Researcher: The target is Darcynin, from Burkholderia: MTQQTSTPLTVFMLVKTRPEWLGFPVPERFRLLREHIEPILKTHGERVSLRFYDTEFYSARVTDVWVWDAHDRHAYELVVEALRETPFWDRYFDIVEILPGVENAYASNYGEAALSAG

The starting nanobody, numbered sequentially along its chain, is: QVQLQESGGGLVQAGGSLRLSCAASERYLAINYMGWFRQAPGREREFLAQIDIRTGITYYAESVKDRTTISRDNAKNTVYLEMNNLNADDTGIYFCAAGLLFSSTDPDDVDYWGQGTQVTVSS

Modeller: All structures and outcomes here are model predictions, so experiments might show different effects on binding.

Researcher: What happens with the binder edits Tyr28Gln and Arg54Asn?

Modeller: The pair scores below the starting design. In CDR1, Tyr28 hydrogen-bonds to the backbone of the target's Leu41 and Lys42 and rests against Gly45 and Glu46. In CDR2, Arg54 lies against the target's Arg51 despite their like charges. The variant has no reliable pose, and either edit could be responsible.

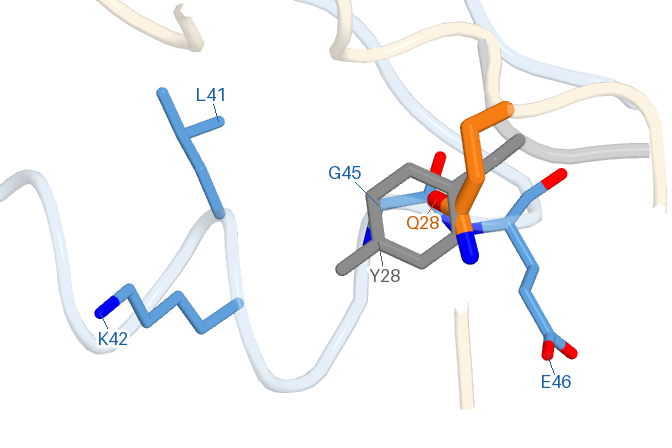
Tyr28Gln is shown with the old side chain gray, the new one orange, and target residues Leu41, Lys42, Gly45 and Glu46 blue. In every panel, a dashed line is a polar contact in that particular model; only those that persist from model to model count as bonds in the text.

Researcher: How does Asn32Phe in CDR1 fare?

Modeller: It scores below the start. Asn32 hydrogen-bonds to the backbone of Leu50, in a target strand. The new pose is uncertain, but phenylalanine's side chain cannot make that bond and may be too bulky here.

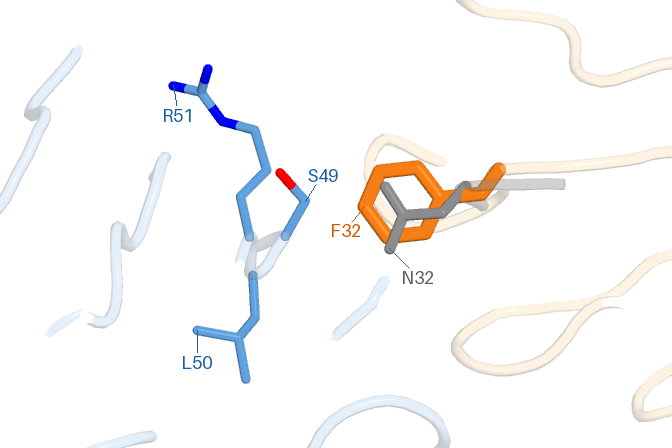
Asn32Phe is shown with target Ser49, Leu50 and Arg51.

Researcher: And Tyr28Asp with Leu100Val?

Modeller: Together they score below the start. Aspartate would replace Tyr28's ring with a negative charge near the target's Glu46, while valine would shorten the CDR3 side chain touching target Leu41 and Lys42. Either could hurt, but no dependable pose emerges.

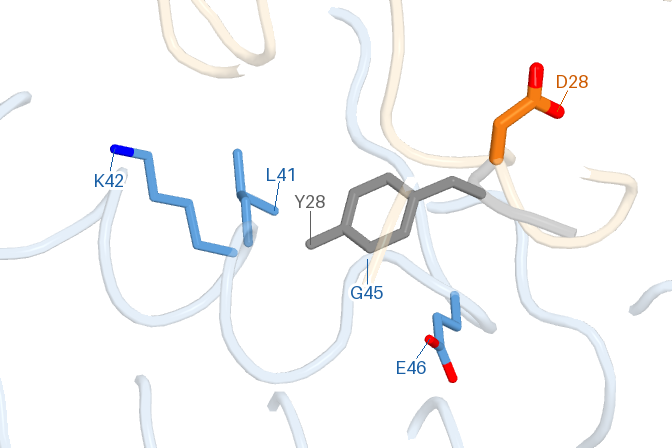
Tyr28Asp is shown with target Leu41, Lys42, Gly45 and Glu46.

Researcher: What about Leu101Ile and Phe102Trp in CDR3?

Modeller: That variant scores below the start. Both original residues lie along a target helix, Leu101 against Ile37, Glu38 and Leu41, and Phe102 against Phe30, Leu33 and Arg34. The replacements stay hydrophobic, so shape may matter, though the variant cannot be placed reliably and the edits are not separated.

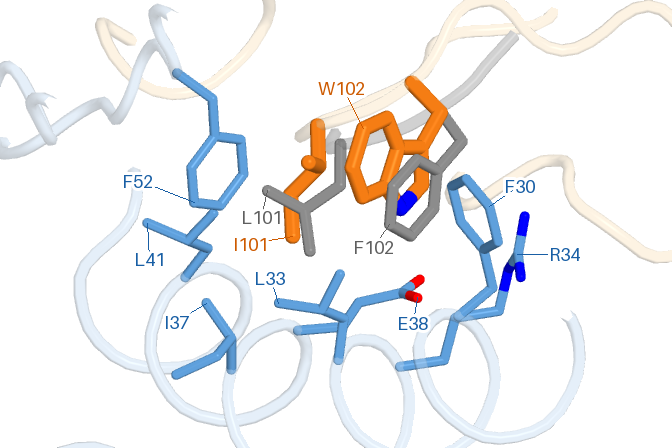
Leu101Ile and Phe102Trp are shown with target Phe30, Leu33, Arg34, Ile37, Glu38 and Leu41.

Researcher: What does Ala30Ser do?

Modeller: It scores below the start, which remains the current lead. Ala30 in CDR1 sits against the target's Gly45, and their backbones share a hydrogen bond. An added hydroxyl may suit that close approach poorly, although the resulting pose is too uncertain to tell.

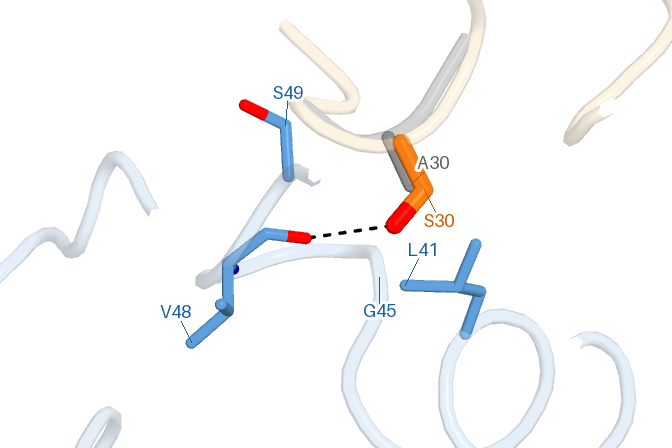
Ala30Ser is shown with target Leu41, Gly45, Val48 and Ser49.

Researcher: How about Asp111Ser in CDR3?

Modeller: This edit scores above the start and is carried forward in the current lead. Asp111 puts a negative charge close to the target's Glu38, whereas serine hydrogen-bonds to that glutamate. Trading repulsion for a neutral donor probably explains the gain.

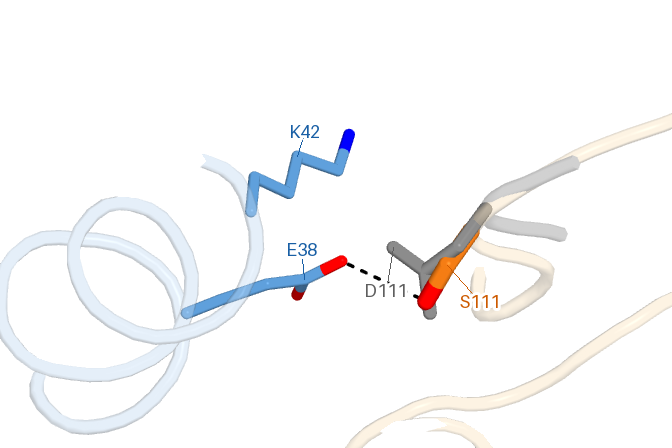
Asp111Ser is shown with target Glu38 and Lys42.

Researcher: With Ser111 in place, what do Tyr28Gly and Leu101Pro do?

Modeller: They score far below the current lead, with no trustworthy pose. Glycine removes the whole Tyr28 side chain. Proline constrains the CDR3 backbone and replaces a leucine that touches target Glu38, Leu41 and Phe52. Both loops may suffer, in unknown proportions.

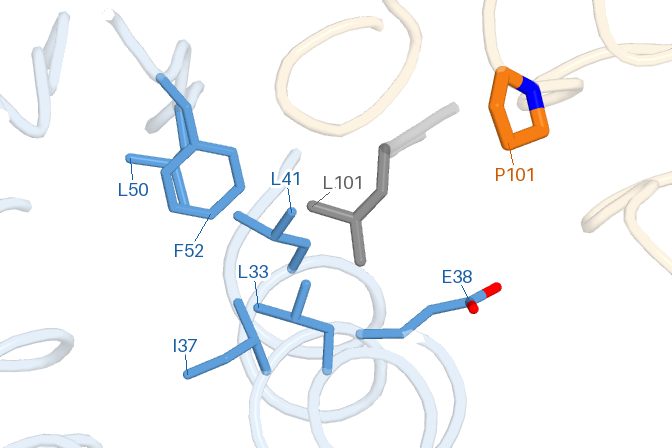
Leu101Pro, with the variant laid onto the earlier design's pose, is shown near target Glu38, Leu41 and Phe52.

Researcher: What comes of Leu29Arg with Leu100Trp?

Modeller: The result scores far below the current lead. Leu29 in CDR1 shares a backbone hydrogen bond with target Gly45 and nestles against Arg47 and Val48, so arginine would bring like charges together. Tryptophan may crowd Leu100's spot on target Leu41 and Lys42. Without a reliable pose, both remain guesses.

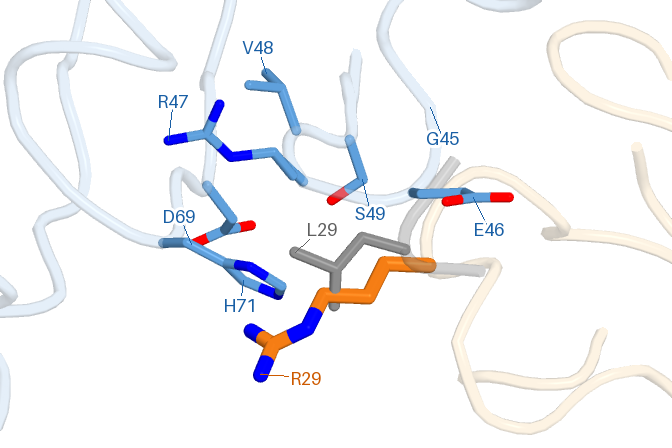
Leu29Arg is shown with target Gly45, Arg47 and Val48.

Researcher: And Tyr28Asn alone?

Modeller: It scores below the current lead. Asparagine still touches the target's Gly45, but loses the contact with Glu46 and the hydrogen bonding to the Leu41 and Lys42 backbone. It seems too short to span the end of this helix as tyrosine does.

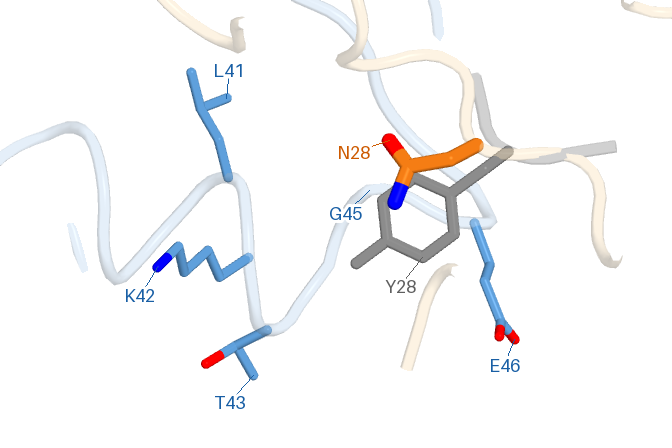
Tyr28Asn is shown with target Leu41, Lys42, Gly45 and Glu46.

Researcher: How do Glu26His and Leu101His fare?

Modeller: The combination scores below the current lead. One edit removes a negative charge from CDR1 near the target's Glu46. The other puts a polar ring where leucine meets target Glu38, Leu41 and Phe52. The pose is unresolved, and this step cannot separate their effects.

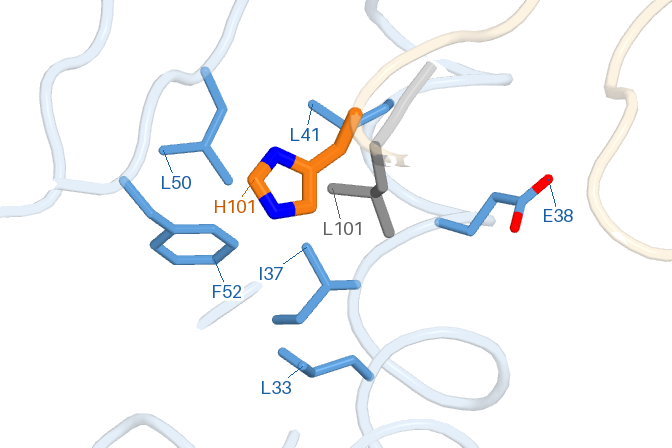
Leu101His is shown with target Glu38, Leu41 and Phe52.

Researcher: What about Glu26His by itself?

Modeller: That scores far above the current lead and takes its place. Where Glu26 faces the like charge of target Glu46, histidine hydrogen-bonds to that residue and rests against it, probably turning repulsion into attraction. The binder's Ala30 also gains contact with Leu41, and its Tyr112 with Lys42. This points to Leu101His as the liability in the previous step.

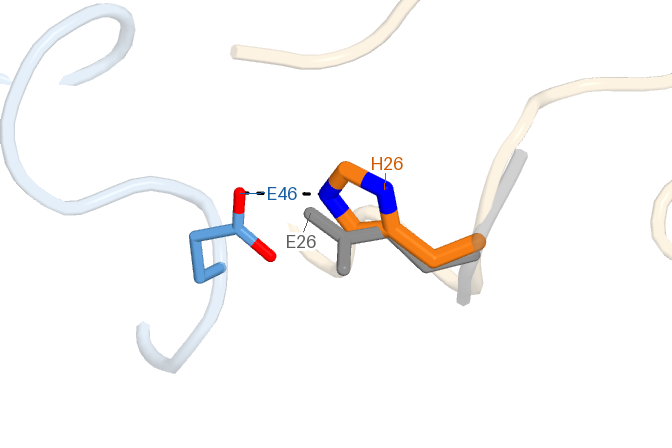
Glu26His is shown with target Glu46.

Researcher: From there, what do His26Tyr and Arg54Asp give?

Modeller: A design that scores far below the current lead. Tyrosine may not reproduce histidine's fit against target Glu46. Aspartate might seem a better partner for target Arg51, but it gives up the long side chain that lies against it. No credible pose shows which edit matters.

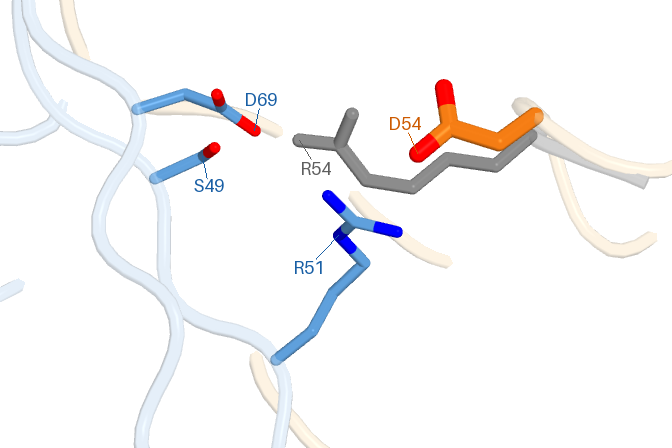
Arg54Asp, with the variant laid onto the earlier design's pose, is shown near target Ser49, Arg51 and Asp69.

Researcher: What if Ser111Asp restores the original residue?

Modeller: The reversal scores far below the current lead. Aspartate touches the target's Lys42, but the hydrogen bond to Glu38 gives way to like charges again, and the binder's Tyr112 loses its own contact with Lys42. That supports keeping an acid away from Glu38.

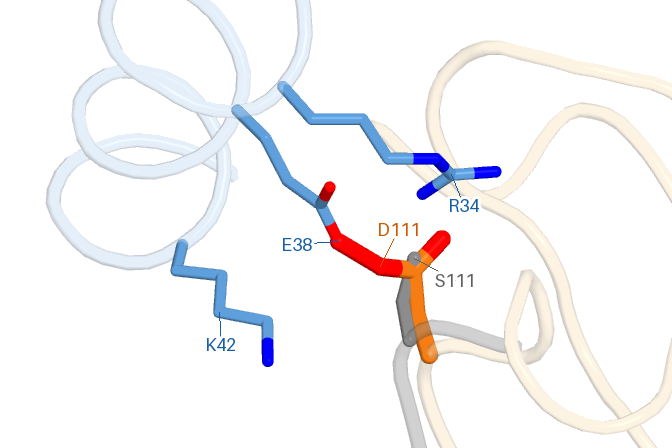
Ser111Asp is shown with target Arg34, Glu38 and Lys42.

Researcher: How does Tyr28Asn behave now that His26 is present?

Modeller: Here it scores far below the current lead. Asparagine hydrogen-bonds to target Glu46, and the binder's Asp109 gains contact with Arg34. However, tyrosine's bonding to the Leu41 and Lys42 backbone disappears, as does the bond from binder Asn32 to Leu50. Tyr28 may help position the rest of CDR1.

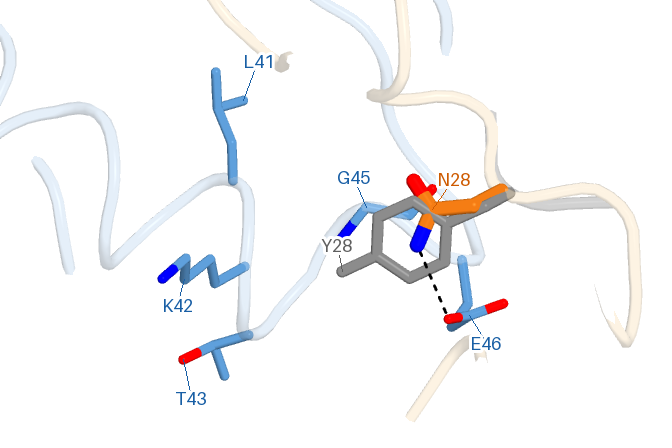
Tyr28Asn is shown with target Leu41, Lys42, Gly45 and Glu46.

Researcher: What about Ser103Pro with Asp108Glu, both in CDR3?

Modeller: They score above the current lead, and both are carried forward. Neither Ser103 nor Asp108 touches the target consistently. The longer Glu108 forms a salt bridge with target Arg34, while the binder's Ala30 loses contact with Leu41. Pro103 makes no lasting contact but could stiffen the loop, so neither edit gets the credit alone.

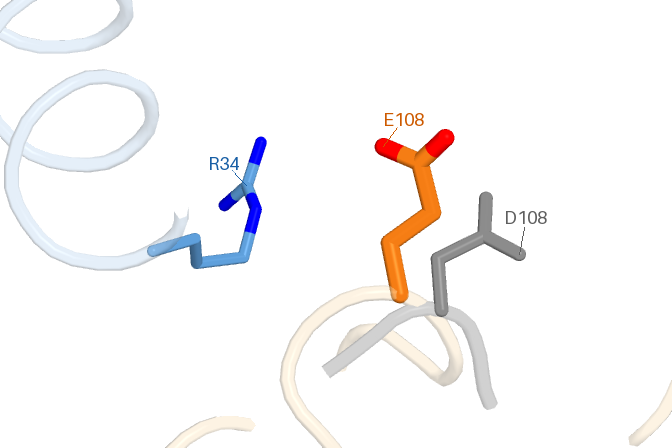
Asp108Glu is shown with target Arg34.

Researcher: And Asp52Glu in CDR2?

Modeller: It scores below the current lead. Asp52 forms a salt bridge with target Arg51, whereas glutamate finds no steady partner. The binder's Arg54 also loses a hydrogen bond to Tyr53, although its Phe102 gains contact with Arg34. The charge is unchanged, so the extra length probably spoils the geometry.

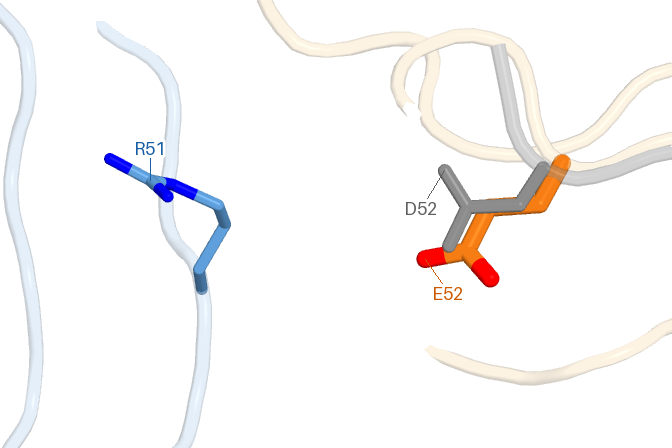
Asp52Glu is shown with target Arg51.

Researcher: What does Phe102Leu do?

Modeller: The variant scores below the current lead. Phenylalanine touches target Phe30 and Leu33, while leucine keeps only Phe30. The binder's Asp109 gains contact with Arg34, but Glu108 loses its salt bridge there, and Lys42 loses both Tyr112's contact and a hydrogen bond from Ser111's backbone. The ring may help seat CDR3 as a whole.

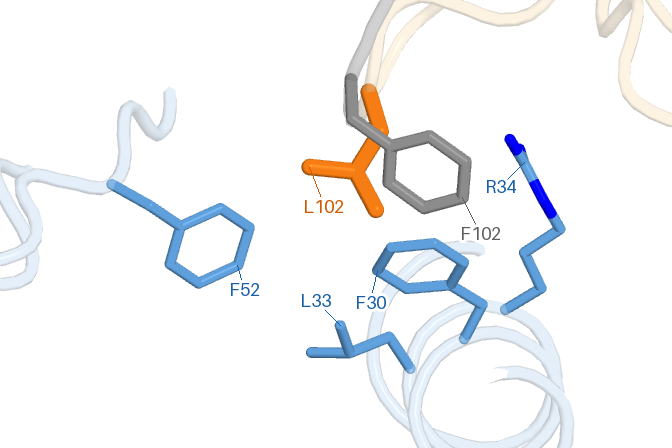
Phe102Leu is shown with target Phe30, Leu33, Arg34 and Phe52.

Researcher: Which design is best overall?

Modeller: The one carrying Glu26His, Ser103Pro, Asp108Glu and Asp111Ser. It scores far above the start, and its interface is predicted with confidence.

Its sequence is: QVQLQESGGGLVQAGGSLRLSCAASHRYLAINYMGWFRQAPGREREFLAQIDIRTGITYYAESVKDRTTISRDNAKNTVYLEMNNLNADDTGIYFCAAGLLFPSTDPEDVSYWGQGTQVTVSS

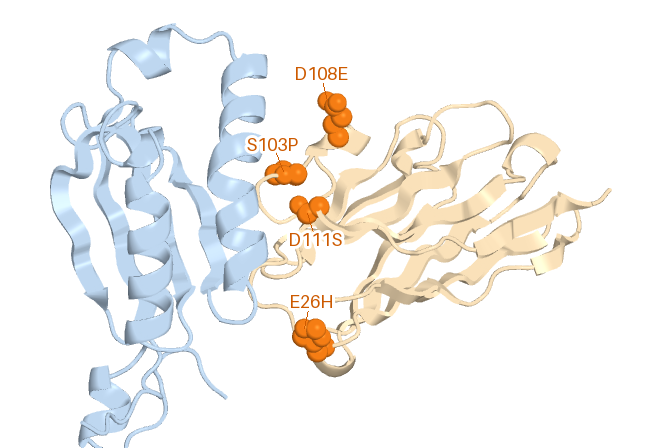
The whole final complex is shown with the target pale blue, the binder pale orange, and side chains that differ from the start as orange spheres.

Researcher: So what does this target want from a binder?

Modeller: The predictions favor hydrogen-bonding partners for its acids, with histidine at binder position 26 facing Glu46 and serine at 111 facing Glu38. Acidic side chains score worse at both positions. They belong opposite the target's arginines, where Asp52 pairs with Arg51, and Glu108 and Asp109 with Arg34. Length matters as well as charge, since glutamate at 52 loses the bridge.

In CDR1, the predictions favor Tyr28 reaching the backbone of target Leu41 and Lys42, a small Ala30 against Gly45, and a polar Asn32 bonding to the Leu50 backbone. In CDR3, they favor hydrophobic side chains along the target helix, with Leu101 covering Leu33, Ile37, Leu41 and Phe52, and Phe102's ring meeting Phe30 and Leu33. Binder residues Leu29, Arg54 and Leu100 also sit in the interface, but they change only in paired edits, so their individual needs are less certain.

Going by these predictions, avoid shortening Tyr28, adding a hydroxyl at 30, placing a bulky hydrophobe at 32 or a polar ring at 101, and trading Phe102's ring for leucine.